The target is the CRISPR-associated endonuclease Cas2 from Campylobacter hyointestinalis.

Target sequence: MRVMVMFDIPVKTKDQIKRVTNFRSQLIKRGYFMMQFSVYMRVVRGMTSARAHIERLKGILPPEGNIRLLSQKGSLIT

Starting binder sequence: SITLMADMSRSEKRELRRELRVQLRDLRRRLRSGQLLPDPSEQGPDGVAANAGLSPATQRAKIVSGIELIESLIARLERALAQ

Backbone model:
């Protein structure tokens, strides 16, 4: 199963830039591949692992902006 | 905020489809040209560096996998918008 994160997060302030930079670093640490500037993808083994992964990702999301979590199975979040 | 595809309005679905088509064109161009790395950006140096540490074959495989996912998502959006 593949999970894609697409995000559009404001980067007008130094704090916003720092939070987005940290978010990108966290995605890389969690095994995401950078497809493009704001588009990251990883393979997740099975639906149960995908759900656990998404819950952990929620804990590191920046407070503002638009973030889309996409998968080939549709919804990964209950 | 996090948005699931199932919860998107028709307008939001059309916007996502447009964005995915742009991404698809860029990825296909990179495969054809052999320029596998994303364009440089101040906001993504760690991602570009991580990609550059992978073999070209691995980078190509990851890009192909992303294309397949994007094609699947576009097909699903087209079906949903046809309703």

All structures here, and all verdicts on whether a replacement strengthens, weakens or preserves binding, are computed rather than measured.

Would Gln23→Val help or hurt the interaction with the target? It is predicted to help, and this variant becomes the running best. In the binder's first helix, Gln23 rests against target Gln36 and Val39. The smaller valine only grazes these and target Met6, and binder Arg76 loses a hydrogen bond to the backbone of target Ser71. The contacts do not explain the gain, though a compact nonpolar side chain may suit this partly hydrophobic spot.

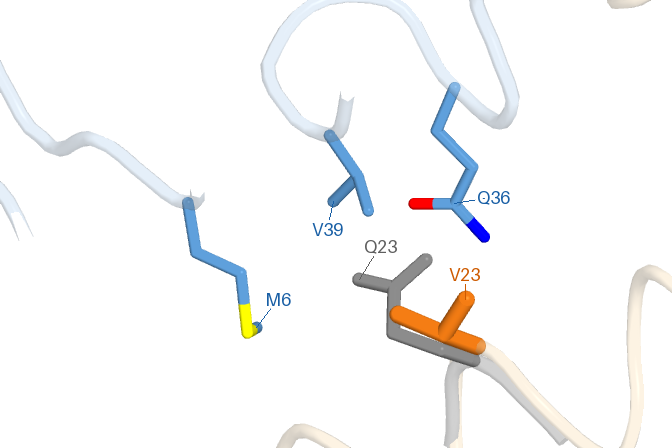
Gln23→Val beside target Met6, Gln36 and Val39, with the old side chain gray, the new one orange and target residues blue. Only one of the repeated predictions is pictured each time, with dashes for its possible hydrogen bonds; some don't hold up in repeat predictions, and the text doesn't count them.

Would the Ile70→Thr variant bind more weakly than the running best, or more strongly? Probably neither: predicted binding is roughly equal, so isoleucine stays. In the third helix, Ile70 lies against target Met4, whereas the smaller, more polar threonine just brushes Met4 and Met35. The binder's N-terminal loop also trades contacts with target Leu61 and Ile77 for ones with Asn66 and Ile67, which may offset the looser fit.

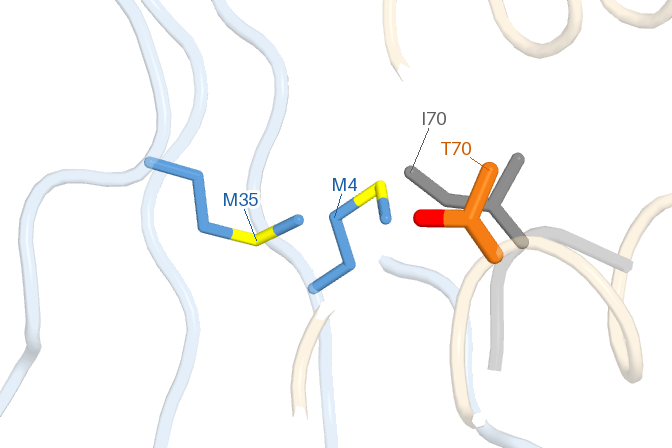
Ile70→Thr with target Met4 and Met35.

Is Ser41→Asn an upgrade over the running best for binding? No, it is a predicted downgrade and is dropped. This loop serine lightly touches target Phe37, while asparagine finds no lasting partner. The binder shifts, bringing its Leu37 and Pro38 against target Met35 but losing the hydrogen bond from its Arg30 to that residue's backbone, along with N-terminal contacts. The cost may lie in this wider movement.

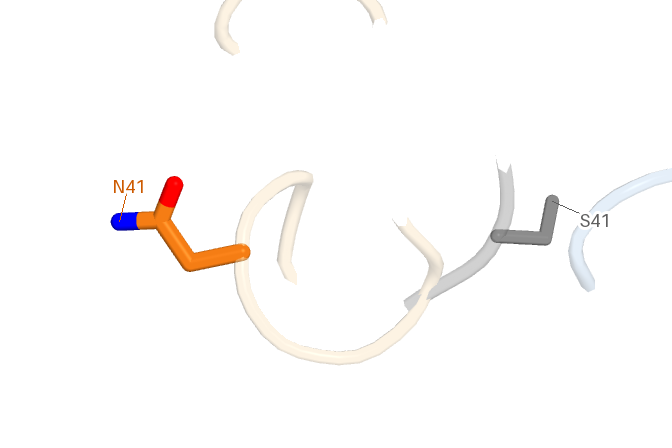
Ser41→Asn, with the old binder overlaid on the new pose.

In which direction does Gly47→Met shift affinity? Neither: computed affinity is about unchanged, and glycine stays. Methionine gives this second-helix position a side chain that reaches target Arg24, Ile28 and Met34, where glycine made only faint contact. However, binder Asn51 loses its hold on target Phe33 and the Met34 backbone, so gains and losses plausibly cancel.

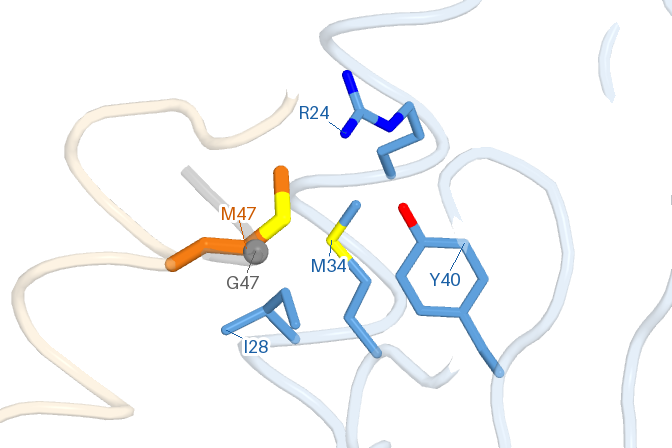
Gly47→Met among target Arg24, Ile28, Met34 and Tyr40.

Would Glu15→Asp help or hurt the interaction? Neither, really, according to the prediction, and the running best stands. Glu15, in the first helix, only skims target Arg68. Aspartate keeps the negative charge but is shorter and makes no steady contact, so there was apparently little to lose.

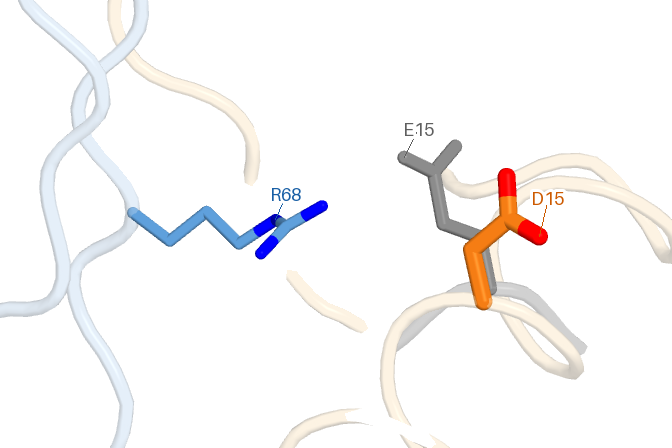
Glu15→Asp near target Arg68.

Would the Glu19→Arg variant bind more weakly or more strongly? It is expected to bind about equally and is not kept. Reversing this first-helix charge removes a salt bridge to target Arg68, but arginine's long chain settles against target Met6. Binder Ala50 and Asn51 also gain packing with target Met34. These contacts may compensate, or the salt bridge may contribute little.

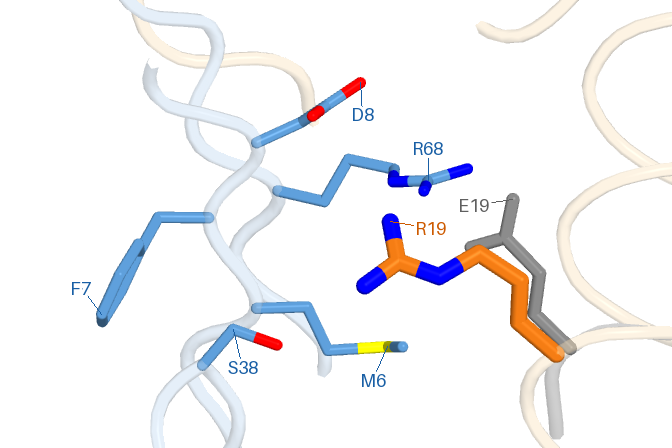
Glu19→Arg with target Met6, Phe7, Asp8, Ser38 and Arg68.

Is Ser1→Asn + Ile2→Phe + Leu69→Phe an upgrade? No, it is modelled as a sideways move, and none of it is carried forward. In the N-terminal loop, position 1 remains marginal, while position 2 moves from target Lys58 and Leu61 to Ile54 and Leu76. In the third helix, Phe69 keeps leucine's target partners, Arg2, Met41, Ser71 and Gln72, and adds Met4 and Leu70. The ring seems to fit, but the combination brings no net benefit.

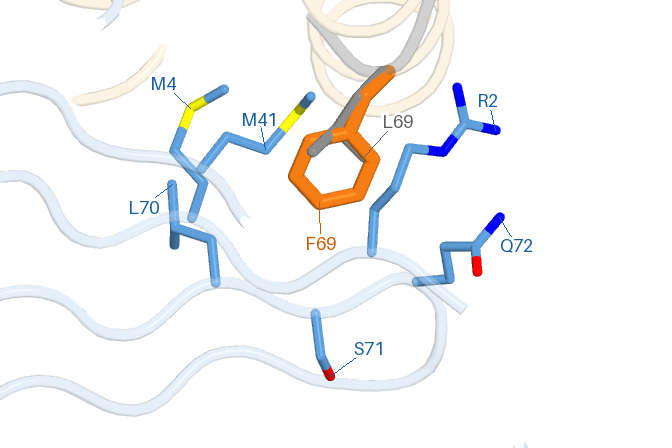
Leu69→Phe with target Arg2, Met4, Met41, Leu70, Ser71 and Gln72.

Which way does Val23→Tyr + Asn51→Ile + Lys62→Val move affinity? Downward: predicted affinity falls sharply, and the variant is discarded. Tyr23 presses on target Met6, Gln36 and Val39, but binder Leu20 loses Met6, suggesting that the ring crowds its neighbor. In the second helix, isoleucine gives up Asn51's contact with target Phe33 and its hydrogen bond to the Met34 backbone, which a hydrocarbon side chain cannot make. Position 62, in the third helix, still meets Phe33. The blame cannot be assigned to one replacement.

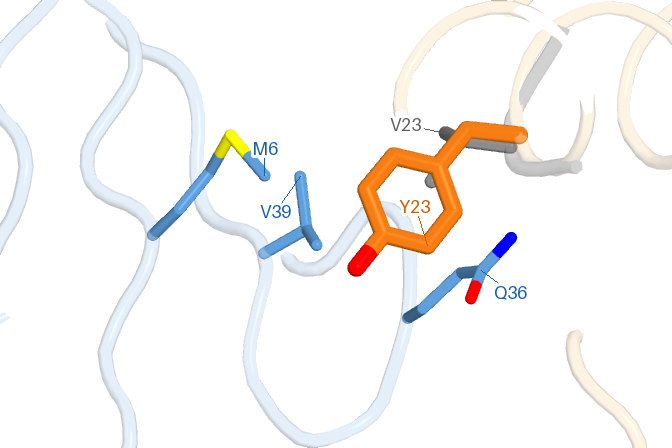
Val23→Tyr beside target Met6, Gln36 and Val39.

Would Leu4→Val + Leu20→Met + Ile70→Val help or hurt? It is predicted to hurt, so the running best is unchanged. Shortening loop residue 4 exchanges packing against target Ile77 for a glancing touch on Ser75, and shortening residue 70 loosens its contact with target Met4. In the first helix, Met20 keeps target Met6 and adds Met4. Lost hydrophobic packing may be responsible, although the threonine variant at position 70 tolerated similar losses while gaining other contacts.

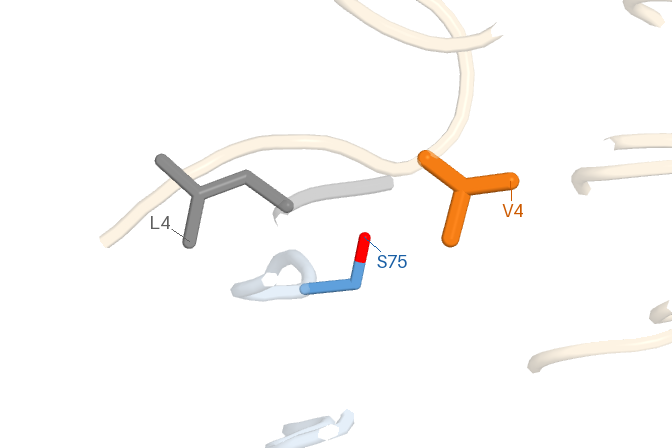
Leu4→Val near target Ser75, with the old binder overlaid on the new pose.

Would the Ser1→Ala + Leu20→Asn + Leu69→Arg variant bind more weakly or more strongly? Far more weakly, the prediction says, and it is set aside. The binder cannot be placed reliably, so only the old contacts offer clues. Ser1 was peripheral, but Leu20 covered target Met6, and Leu69 sat among target Arg2, Met41, Ser71 and Gln72. A polar amide facing methionine and a positive charge facing arginine are both plausible liabilities.

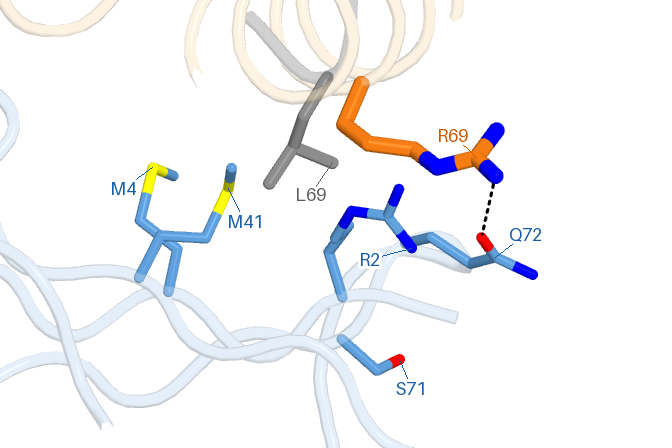
Leu69→Arg with target Arg2, Met4, Met41, Ser71 and Gln72.

Is Ile2→Phe + Thr3→Arg + Asp46→Gln an upgrade? Yes, it is a predicted upgrade, and all three join Val23 in the running best. Phe2 retains target Lys58 and Leu61 and adds Leu76 and Thr78. Where Thr3 grazed target Leu69, Arg3 forms a backbone-to-backbone hydrogen bond with target Ile77. Binder Met5 pairs similarly with target Ser75, and binder Met8 takes over from Leu4 against Ile77. In the second helix, position 46 stays in light contact with target Ser25 and Ile28, now also brushing Thr21.

The strand-like pairing of the N-terminal loop may explain the gain, but no replacement is isolated, and Phe2 earlier appeared in a neutral combination.

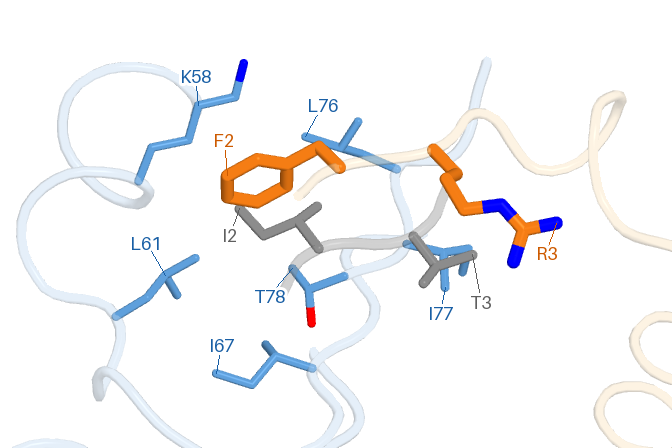
Ile2→Phe + Thr3→Arg with target Lys58, Leu61, Ile67, Leu76, Ile77 and Thr78.

In which direction does Lys62→Met + Ser65→Gln + Leu69→Trp shift affinity? Downward: modelled affinity drops, and these third-helix replacements are left behind. Met62 preserves contact with target Phe33, but Gln65 loses the hydrogen bond that serine's backbone made to target Arg2. Trp69 gains target Met4 and gives up Met41. Binder Glu68 also loses its salt bridge to Arg2, and binder Arg3 its pairing with target Ile77. The added bulk may unsettle how the helix sits.

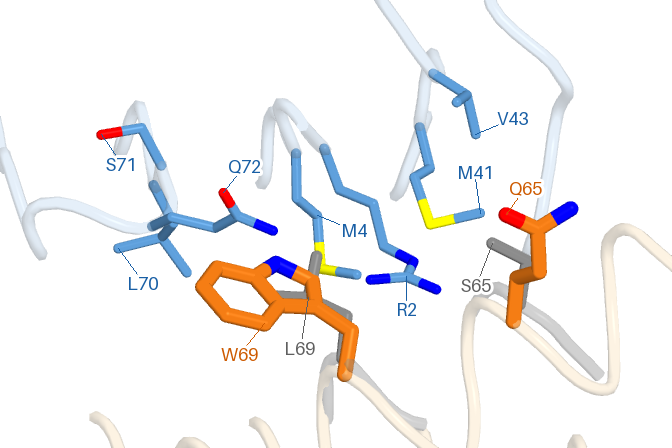
Ser65→Gln + Leu69→Trp with target residues including Arg2, Met4, Met41 and Val43.

Would Gln43→Glu help or hurt? Neither, really: computed binding is about the same, and glutamine stays. This loop position loses contact with target Phe37 but keeps its hydrogen bond to target Arg24. That bond uses the binder's backbone, which may be why the side chain can change.

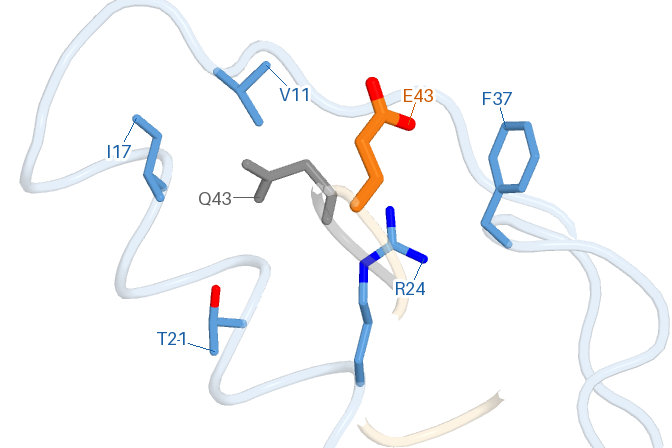
Gln43→Glu with target Val11, Ile17, Thr21, Arg24 and Phe37.

Would the Pro38→Tyr variant bind more weakly or more strongly? More weakly, by prediction, so proline is retained. Pro38 sits in a loop against target Met34, and tyrosine extends that contact to Gln36 and Phe37. Yet binder Ser41 lets go of Phe37, and binder Gln43 loses its bond to target Arg24. Proline's rigidity may hold the loop in a shape that serves these neighbors.

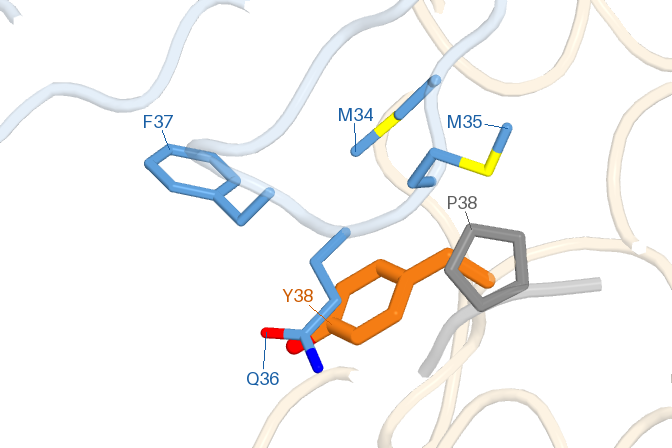
Pro38→Tyr beside target Met34, Met35, Gln36 and Phe37.

Is Val22→Trp + Val23→Asn + Pro38→Lys an upgrade? No, it is a large predicted downgrade and is rejected. In the first helix, Val22 skimmed target Gln36, and tryptophan finds no stable partner. Asn23 hydrogen-bonds to Gln36 in place of valine's nonpolar contact with target Val39, while Lys38 abandons target Met34. The N-terminal loop also slips, pulling binder Phe2 off target Lys58, Leu61 and Leu76. Several hydrophobic losses probably add up.

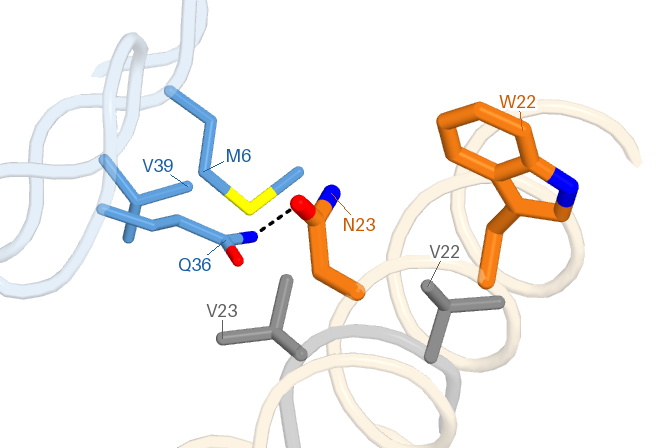
Val22→Trp + Val23→Asn with target Met6, Gln36 and Val39.

Which way does Asp26→Gln + Ser65→Glu + Glu68→Tyr move affinity? Neither way: expected affinity is about level, and the running best holds. In the first helix, Gln26 keeps aspartate's hydrogen bond to target Gln36. The salt bridge to target Arg2 passes from binder position 68 to Glu65, which loses serine's backbone bond but touches target Met41 and Val43. Tyr68 leans on Arg2. This arginine seems to accept an acidic partner from either position.

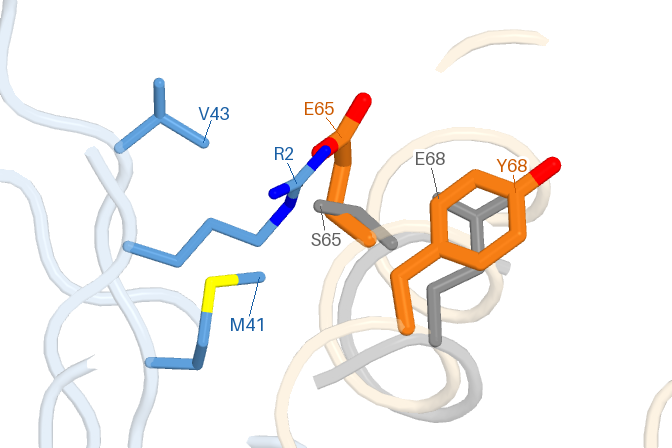
Ser65→Glu + Glu68→Tyr with target Arg2, Met41 and Val43.

The best design overall carries Ile2→Phe + Thr3→Arg + Gln23→Val + Asp46→Gln. It is predicted to bind better than the start, with a confidently modelled interface.

Final sequence: SFRLMADMSRSEKRELRRELRVVLRDLRRRLRSGQLLPDPSEQGPQGVAANAGLSPATQRAKIVSGIELIESLIARLERALAQ

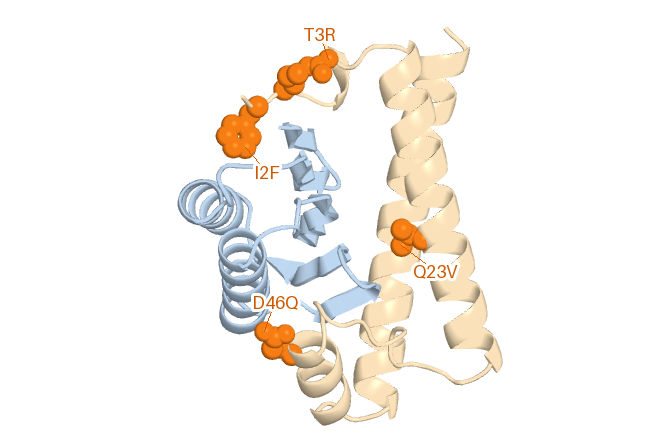
The final complex, with the target pale blue, the binder pale orange and side chains that differ from the start as orange spheres.

The predictions favor a binder that covers the target's methionine-rich strands with moderately sized nonpolar side chains. Binder Leu20, Val23, Leu27, Leu69 and Ile70 meet target Met6, Val39, Met35, Met41 and Met4, respectively. Around this core, they favor keeping binder Pro38 and Ser41 in the loop, hydrogen bonds from binder Arg30 and Asn51 to the target's backbone, and an acidic side chain near target Arg2. They also favor an N-terminal loop that pairs with the backbone of target Ser75 and Ile77, as seen with Phe2 and Arg3 in the final binder.

Binder positions 15, 19, 43, 47 and 70 each tolerate the single replacement tried there. The predictions disfavor asparagine at 41 and tyrosine at 38, as well as combinations that put asparagine at 20 or 23, tyrosine at 23, or arginine or tryptophan at 69. Above all, they give little reason to enlarge a side chain when its new contacts come at the expense of its neighbors' hold on the target.